Biochemist: The site on the competence protein ComEA, from Pseudomonadota, mixes charged side chains with nonpolar patches across helices and loops. How does an antibody Fv repay the cost of stripping water from such a surface?

The target: MININTADAATLAAGLQGVGVARAEEIIRYREAYGVFSSPDELTDVKGIGQATLDRNRAVITLE

The starting Fv: VH: QVQLVQSEAEVKKPGSSVKVSCKASGGDFRVRRLSWVRQAPGQGLEWMGGIKVRRGTTNYAQKFQGRVTITADKSTSTAYMELSSLRSEDTAVYYCARRVLIEGPDSSSVEEYWGQGTLVTVSS VL: DIQMTQSPSSLSASVGDRVTITCRASQSIGNSLNWYQQKPGKAPKLLIYAASTLQSGVPSRFSGSGSGTDFTLTISSLQPEDFATYYCQQLYSGRLTFGQGTKVEIK

In silico complex, binder last:
């Protein structure tokens, strides 16, 4: 399970398929700007993460 | 630039409600977090709640849970904060604040914009 | 809700002094901390986000440090325009909280 509200860029990039270091850093910038993610669906608000990437990773995503 | 323009000052009686508006111009309103923050005379800043506008997700400070409602109208780029059951201690300046990520070629940076404030006075 | 405690509540300092304001969170918040400056009659202004990242247009005499529970705002050489109240704010949880503020007065 990958906690998208606490994981660092290396953990996000290693754990999320289709997410490299650049995208992982955008996830972190998003949550630093807007606060914790309220749902996994909110990941598609991050630059460069689309629905397909979210759907591939749903099973490993946690918020807690 | 992004500008946040709030509705005019109001004088309210105890027990009534107030609805303050915050109109945003410039930038994508829908993806952003917008917060409402108040400040009573001579006091510190107090976060009341916020909304992530695209999905409509709201969070409220525990102190205001049940009395505050935050909404957004995407078509007019306007957020609203309604506070019910007003008391004299609700006399304050009410601010809206919007944070955005500004996407640059190599990285994103944070910008934050505040409205001018709306004085709400609760007196009998 | 996460409590944010600032110290001191107020201070007086001379132009050119180094000023340090601290902020303690009731639980670990990583680096999810903002610093704001507010002058009388004005809306707050973001100085620092992510604990240590200086906002664009903010003078380099302002710096932030810390992570976890203990955070510091430093003004390396206090200027007359730095007379203001400073607030920390966490955004680690969905329910944001401010510290109580620190009033900085110029002697």
């Amino acid at each position: 399970m990958i906690n998208i509200n606490t994981a660092d860029a290396a953990t996000l990039a290693a754990g999320l398929q289709g997410v490299g270091v650049a995208r992982a850093e955008e996830i972190i910038r998003y949550r630093e700007a807007y606060g914790v993610f309220s749902s996994p669906d909110e990941l598609t608000d991050v630059k460069g993460i689309g629905q397909a990437t979210l759907d591939r990773n749903r099973a490993v995503i946690t918020l807690e | 630039q992004v500008q946040l323009v709030q509705s005019e000052a109001e004088v309210k009686k105890p027990g009534s409600s107030v609805k303050v508006s915050c109109k945003a111009s410039g930038g994508d309103f829908r993806v952003r977090r917008l917060s409402w923050v108040r400040q009573a005379p001579g006091q510190g800043l107090e976060w009341m709640g916020g909304i992530k506008v695209r999905r409509g997700t709201t969070n409220y400070a525990q102190k205001f849970q049940g009395r505050v409602t935050i909404t957004a109208d995407k078509s007019t780029s306007t957020a609203y904060m309604e506070l019910s059951s007003l008391r004299s201690e609700d006399t304050a300046v009410y601010y809206c604040a919007r944070r955005v990520l500004i996407e640059g070629p190599d990285s994103s940076s944070v910008e934050e914009y505040w409205g001018q404030g709306t004085l709400v006075t609760v007196s009998s | 809700d996460i409590q944010m405690t600032q110290s001191p509540s107020s201070l007086s300092a001379s132009v050119g002094d180094r000023v340090t304001i601290t902020c303690r969170a009731s639980q670990s918040i990583g680096n999810s901390l903002n610093w704001y400056q507010q002058k009388p009659g004005k809306a707050p202004k973001l100085l620092i986000y992510a604990a240590s990242t200086l906002q664009s247009g903010v003078p380099s005499r302002f710096s932030g440090s810390g992570s976890g529970t203990d955070f510091t705002l430093t003004i390396s050489s206090l200027q007359p325009e730095d007379f203001a109240t400073y607030y920390c704010q966490q955004l680690y949880s969905g329910r944001l909280t401010f510290g109580q503020g620190t009033k900085v007065e110029i002697k």

Structural biologist: Every structure and outcome here comes from prediction, with no affinity measured. Numbering runs sequentially along each chain. Each variant is compared with the parent, the best design so far.

Biochemist: Could heavy-chain arginine 99 to glycine, with light-chain leucine 91 to arginine, boost binding?

Structural biologist: No, predicted binding falls sharply. In the parent these CDR3 residues rest against target Ala33 and Gly35, respectively. The variant has no reliable pose, so neither swap can be singled out.

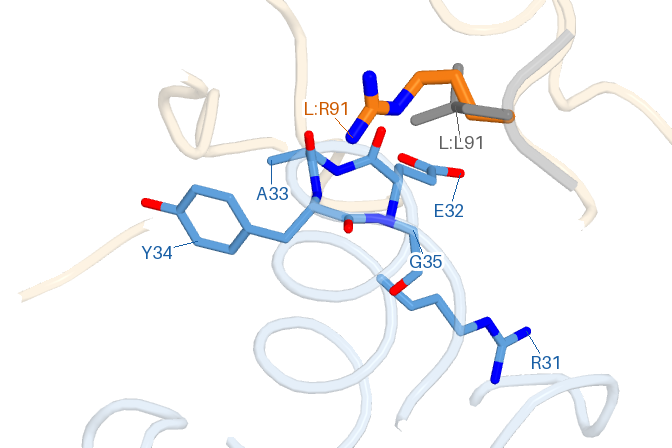
Light-chain leucine 91 to arginine, overlaid on the parent's pose near target Arg31 to Gly35, with old side chain gray, new orange and target blue. Only one of the repeated predictions is pictured each time, with dashes for its possible hydrogen bonds; the discussion ignores those that don't recur across predictions.

Biochemist: In which direction does heavy-chain arginine 32 to tyrosine, with light-chain leucine 91 to serine, push binding?

Structural biologist: Steeply downward, in the prediction. Heavy-chain Arg32, in CDR1, hydrogen-bonds to and lies against target Tyr34, while serine offers target Gly35 less nonpolar surface than leucine. Either change might matter, but the docking is uncertain.

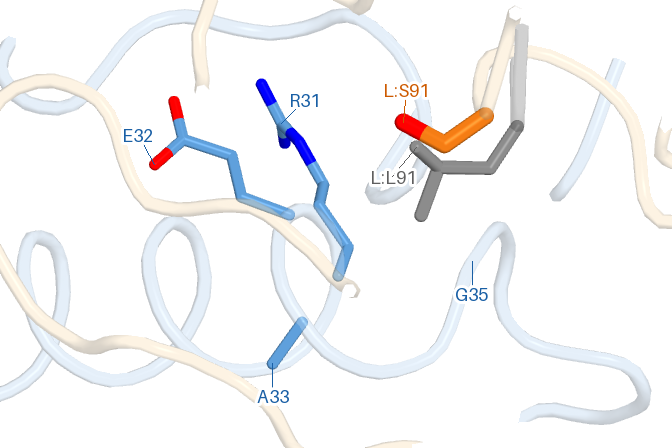
Light-chain leucine 91 to serine, overlaid on the parent's pose near target Ala33 and Gly35.

Biochemist: Verdict on heavy-chain arginine 99 to asparagine and serine 107 to leucine?

Structural biologist: Predicted to be neutral, so the parent stays. In heavy-chain CDR3, Asn99 meets target Tyr34 instead of Ala33, and Leu107 covers target Glu25, Glu26 and Arg29, where serine made only glancing contact. Light-chain Asn31 loses its hydrogen bond to target Glu32. Gains and losses may cancel.

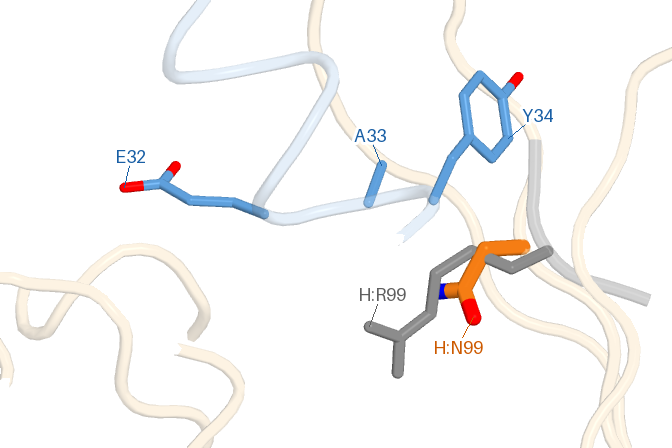
Heavy-chain arginine 99 to asparagine, near target Glu32, Ala33 and Tyr34.

Biochemist: Could heavy-chain arginine 54 to valine and leucine 101 to proline strengthen binding?

Structural biologist: No, expected binding is far weaker, with no dependable pose. Valine cannot reproduce the salt bridge from Arg54, in heavy-chain CDR2, to target Asp45. Heavy-chain Leu101, in CDR3, nestles against target Arg29, Ala33 and Tyr34, and proline might distort its backbone hydrogen bond to Tyr34.

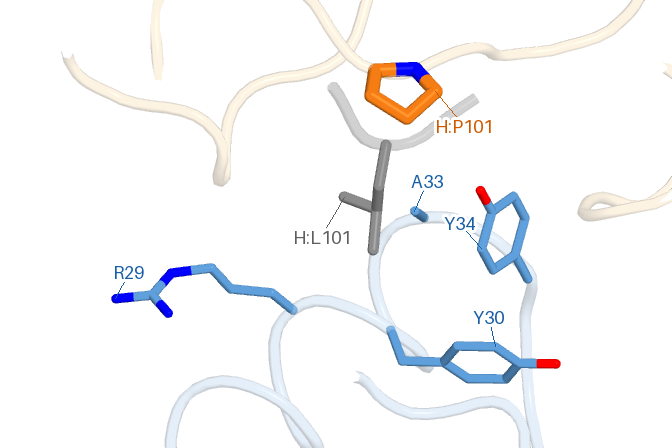
Heavy-chain leucine 101 to proline, overlaid on the parent's pose near target Arg29, Ala33 and Tyr34.

Biochemist: Which way do heavy-chain arginine 55 to aspartate and leucine 101 to tryptophan move it?

Structural biologist: Far downward, by prediction. Heavy-chain Arg55, in CDR2, bridges to target Asp45, lies along Asp41 and Glu42, and hydrogen-bonds to Thr44 and the Asp41 backbone. Aspartate would face like charges there, and tryptophan may crowd the leucine's niche, though no trustworthy pose confirms either.

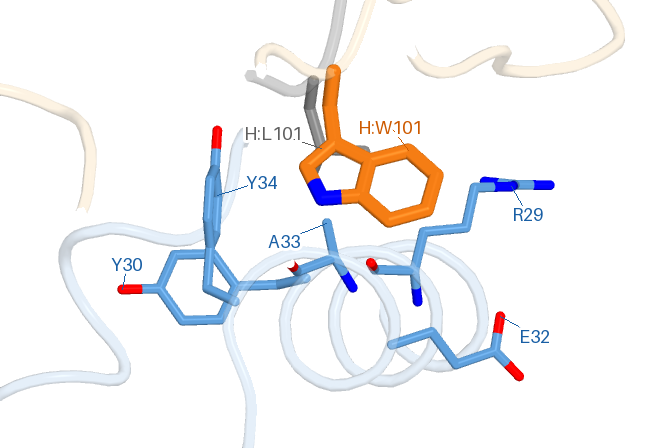
Heavy-chain leucine 101 to tryptophan, overlaid on the parent's pose near target Arg29, Ala33 and Tyr34.

Biochemist: Verdict on heavy-chain arginine 55 to serine and arginine 99 to glycine?

Structural biologist: Strongly detrimental in the model, and the placement is unresolved. Serine presumably lacks the reach and charge to engage target Asp45, and glycine has no side chain to cover target Ala33.

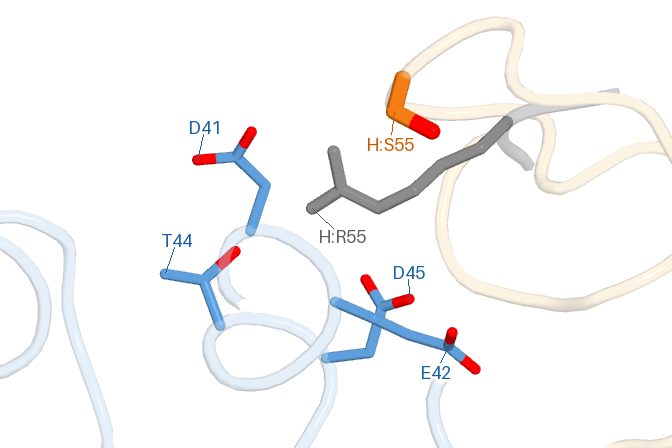
Heavy-chain arginine 55 to serine, near target Asp41, Glu42, Thr44 and Asp45.

Biochemist: Could heavy-chain arginine 99 to tyrosine and leucine 101 to glutamine help?

Structural biologist: No, computed binding drops greatly, without a credible pose. Both parent residues touch target Ala33. A rigid ring and a polar amide may suit that small nonpolar patch poorly.

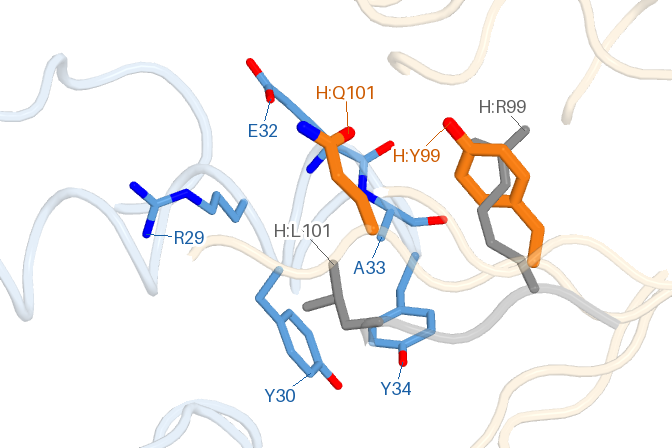
Heavy-chain arginine 99 to tyrosine and leucine 101 to glutamine, overlaid on the parent's pose near target Ala33 and Tyr34.

Biochemist: Where do heavy-chain valine 31 to phenylalanine and lysine 52 to proline take binding?

Structural biologist: Downward, as modelled. Heavy-chain position 31, in CDR1, makes no lasting contact either way. Proline, in CDR2, forfeits the lysine's salt bridge to target Glu42 and hydrogen bond to the Val36 backbone, and heavy-chain Arg55 loses hydrogen bonds too. That makes proline the likelier cause.

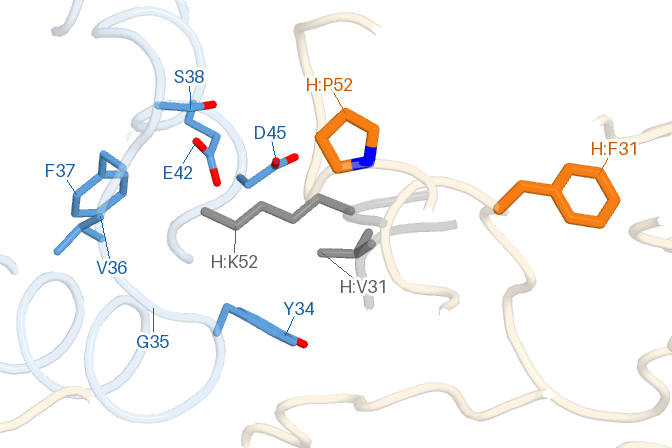
Heavy-chain lysine 52 to proline and valine 31 to phenylalanine, near target Tyr34, Val36 and Glu42.

Biochemist: Verdict on heavy-chain arginine 99 to histidine, with light-chain asparagine 31 to methionine?

Structural biologist: Predicted to be detrimental, with uncertain docking. Methionine cannot replace the hydrogen bond from Asn31, in light-chain CDR1, to target Glu32, and histidine may fit target Ala33 less well than arginine.

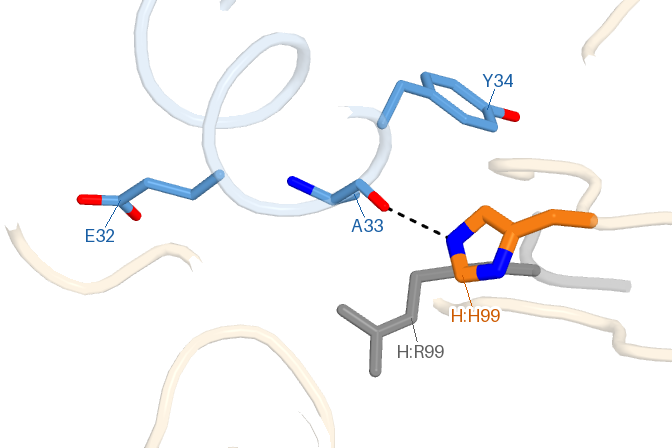
Heavy-chain arginine 99 to histidine, near target Glu32, Ala33 and Tyr34.

Biochemist: Could heavy-chain serine 108 to tyrosine, with light-chain alanine 50 to proline, improve binding?

Structural biologist: No, predicted binding declines. The serine, in CDR3, hydrogen-bonds to target Glu26, and the alanine, in CDR2, touches target Glu32. Bulk or stiffness may disturb the fit against this helix, but there is no firm pose to check.

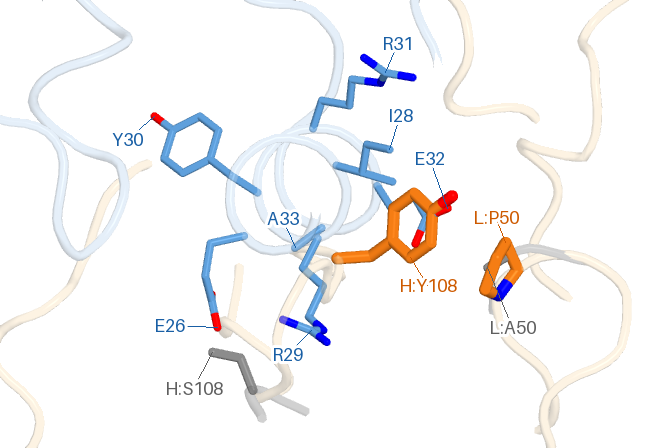
Heavy-chain serine 108 to tyrosine and light-chain alanine 50 to proline, overlaid on the parent's pose near target Glu26 and Glu32.

Biochemist: In which direction do heavy-chain arginine 33 to phenylalanine and arginine 54 to lysine push it?

Structural biologist: Upward, by prediction, and this becomes the parent. Heavy-chain Phe33, in CDR1, gives up arginine's hydrogen bond to the target Tyr34 backbone but still leans on that residue, while Lys54 keeps the salt bridge to target Asp45. The pose shifts, bringing heavy-chain Lys52 onto target Gly35. An aromatic partner may suit Tyr34, though the swaps share the credit.

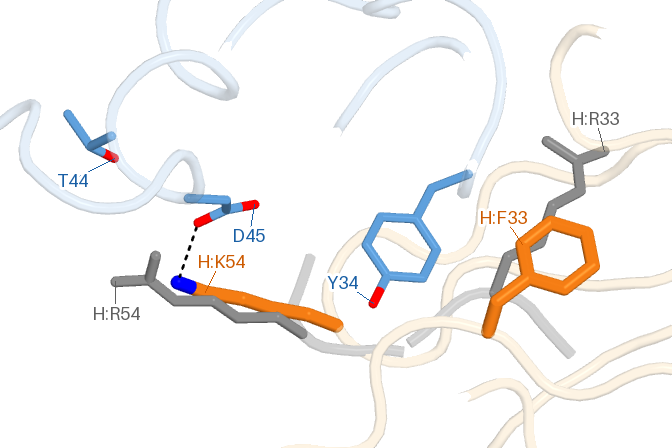
Heavy-chain arginine 33 to phenylalanine and arginine 54 to lysine, near target Tyr34 and Asp45.

Biochemist: Verdict on heavy-chain arginine 32 to proline and arginine 99 to lysine?

Structural biologist: Detrimental, as computed. Proline still touches target Tyr34, and lysine moves from Tyr34 to Ala33 as the pose shifts. The arginines' hydrogen bonds in this parent, to the backbones of target Asp45 and Ala33 respectively, disappear, which may explain the decline.

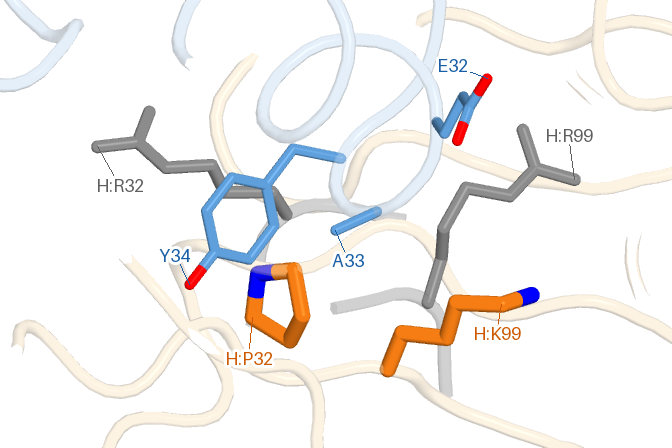
Heavy-chain arginine 32 to proline and arginine 99 to lysine near target Ala33 and Tyr34, with the parent overlaid on the new pose.

Biochemist: Could heavy-chain lysine 52 to arginine and leucine 101 to valine tighten binding?

Structural biologist: No, predicted binding collapses and no clear pose emerges. Heavy-chain Lys52 bonds to the backbones of target Gly35 and Val36 and pairs with Glu42, an arrangement that arginine's broader tip may not fit. Valine may fall short of target Arg29, which the leucine touches.

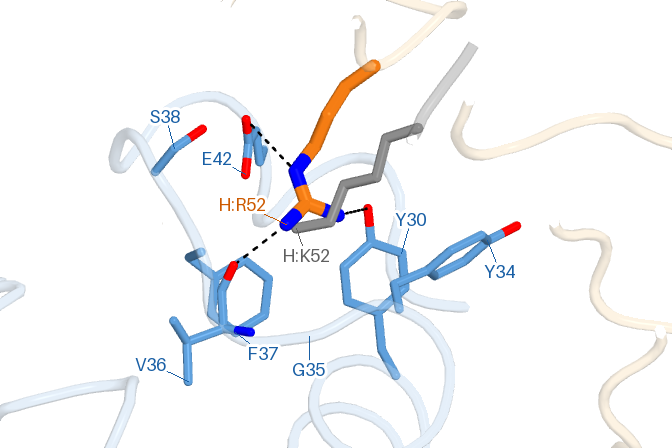
Heavy-chain lysine 52 to arginine, near target Gly35, Val36 and Glu42.

Biochemist: Which way does heavy-chain arginine 55 to aspartate, with light-chain serine 93 to asparagine, send it?

Structural biologist: Downward, in the model. The aspartate hydrogen-bonds to target Ser38, but the Asp45 salt bridge is gone and its charge sits near target Glu42, probably repelling it. Light-chain Asn93, in CDR3, merely brushes target Glu32, where serine made a backbone hydrogen bond.

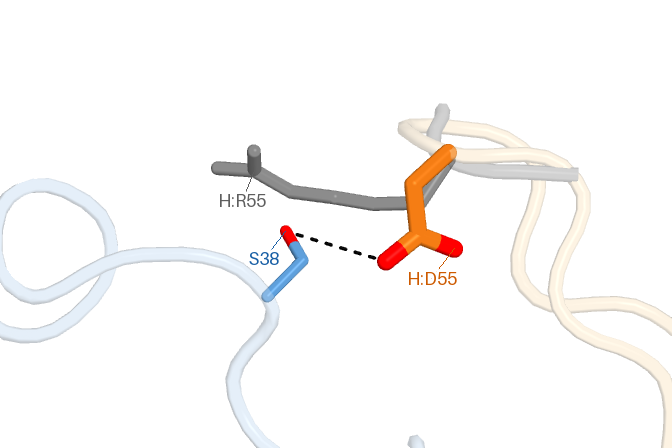
Heavy-chain arginine 55 to aspartate near target Ser38, with the parent overlaid on the new pose.

Biochemist: Verdict on light-chain leucine 91 to valine and leucine 96 to tryptophan?

Structural biologist: Predicted to be beneficial, so both carry forward. In light-chain CDR3, valine contacts target Glu32 where leucine met Ala33, and tryptophan covers target Ala33 and Gly35, where its predecessor made no stable contact. The pose shifts, and heavy-chain Arg99 now bonds to the target Glu32 backbone. Perhaps valine makes room for a flat ring over those small residues.

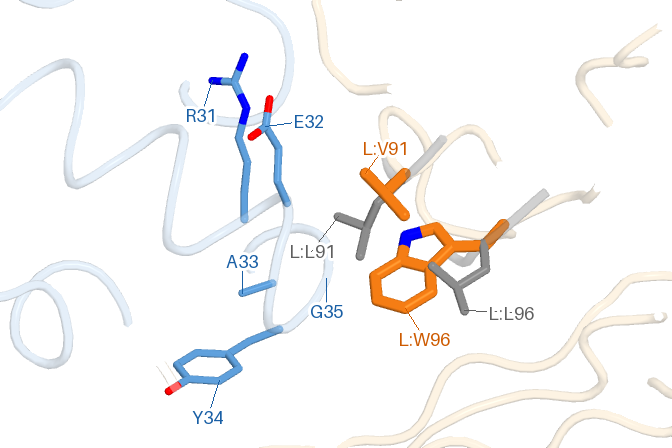
Light-chain leucine 91 to valine and leucine 96 to tryptophan near target Glu32, Ala33 and Gly35, with the parent overlaid on the new pose.

Biochemist: Could heavy-chain valine 31 to lysine and arginine 55 to tyrosine raise affinity?

Structural biologist: No, expected affinity falls. Lysine only grazes target Tyr34, where valine had no regular partner. Tyrosine still lies against target Glu42, but trades the Asp45 salt bridge for a hydrogen bond and loses the bond to the Asp41 backbone. Positive charge seems to matter here.

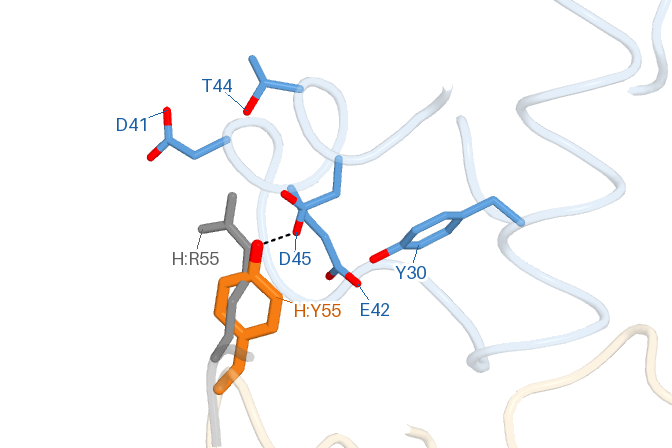
Heavy-chain arginine 55 to tyrosine, near target Asp41, Glu42 and Asp45.

Biochemist: Where do heavy-chain arginine 99 to glutamine and serine 108 to threonine push binding?

Structural biologist: Sharply downward, by prediction. Glutamine stays against target Ala33 but loses the hydrogen bond to the Glu32 backbone. Threonine keeps the side-chain bond to target Glu26 but loses the backbone one. These modest changes hardly explain so large a drop.

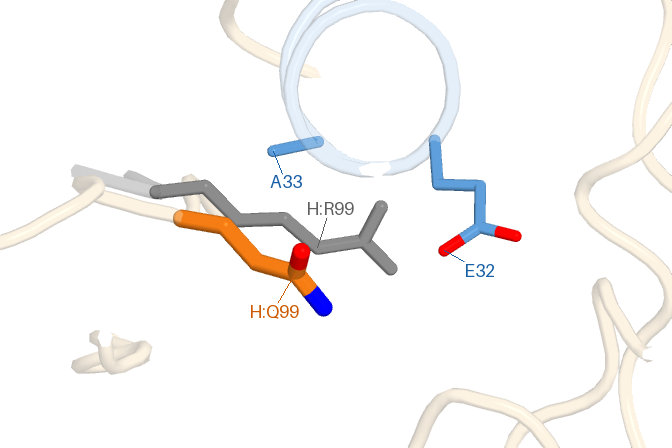
Heavy-chain arginine 99 to glutamine, near target Glu32 and Ala33.

Biochemist: Verdict on heavy-chain valine 110 to isoleucine, with light-chain glycine 30 to glutamine?

Structural biologist: Beneficial in the prediction, and both are kept. Heavy-chain position 110, in CDR3, has no persistent target contact before or after. Glutamine, in light-chain CDR1, reaches a loop that glycine did not, hydrogen-bonding to the target Thr6 backbone and resting on Asp8. Light-chain Trp96 also gains target Tyr34. The added reach plausibly helps, though isoleucine could contribute indirectly.

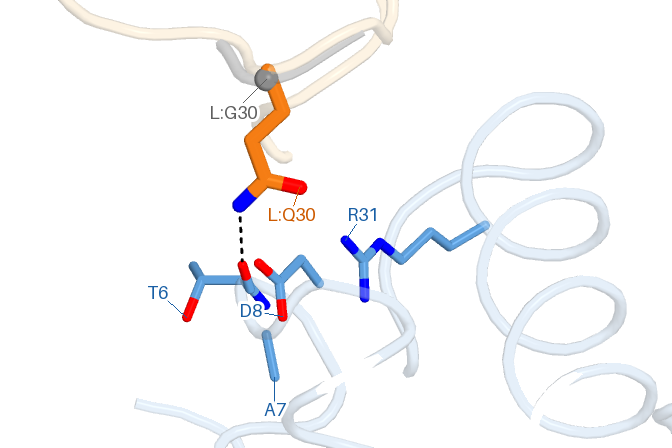
Light-chain glycine 30 to glutamine, near target Thr6 and Asp8.

Biochemist: Which design is best overall?

Structural biologist: That one, with a confidently modelled interface and far better predicted binding than the start. It carries heavy-chain Phe33, Lys54 and Ile110, and light-chain Gln30, Val91 and Trp96.

Its sequence: VH: QVQLVQSEAEVKKPGSSVKVSCKASGGDFRVRFLSWVRQAPGQGLEWMGGIKVKRGTTNYAQKFQGRVTITADKSTSTAYMELSSLRSEDTAVYYCARRVLIEGPDSSSIEEYWGQGTLVTVSS VL: DIQMTQSPSSLSASVGDRVTITCRASQSIQNSLNWYQQKPGKAPKLLIYAASTLQSGVPSRFSGSGSGTDFTLTISSLQPEDFATYYCQQVYSGRWTFGQGTKVEIK

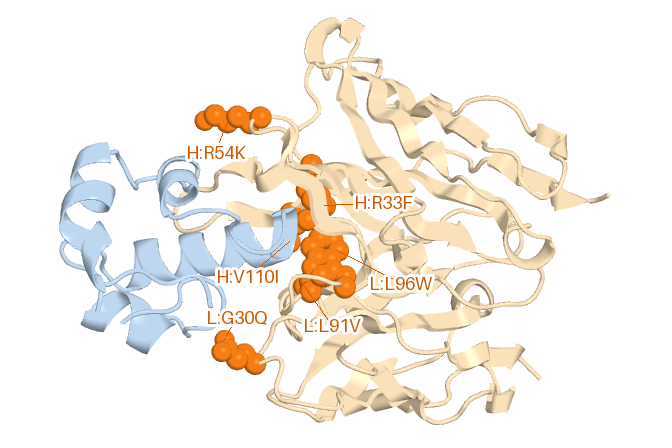
The final complex, with target pale blue, binder pale orange and side chains that differ from the start as orange spheres.

Biochemist: So what does this target want?

Structural biologist: The predictions favor positive charges facing target Glu42 and Asp45, supplied by heavy-chain Lys52, Lys54 and Arg55. They favor close packing over target Ala33, Tyr34 and Gly35, from heavy-chain Phe33, Leu101 and the stem of Arg32, together with light-chain Trp96 and the compact Val91. Hydrogen bonds complete the site: heavy-chain Arg99 to the target Glu32 backbone, heavy-chain Ser108 to target Glu26, and light-chain Gln30 to the target Thr6 backbone.

They disfavor an acidic or neutral residue at heavy-chain 55, prolines at contact positions, and replacing heavy-chain Lys52 or Leu101, even with similar residues. Among replacements for heavy-chain Arg99, only asparagine, paired with Leu107, holds level. Since the swaps come in pairs, each single-position preference remains an inference.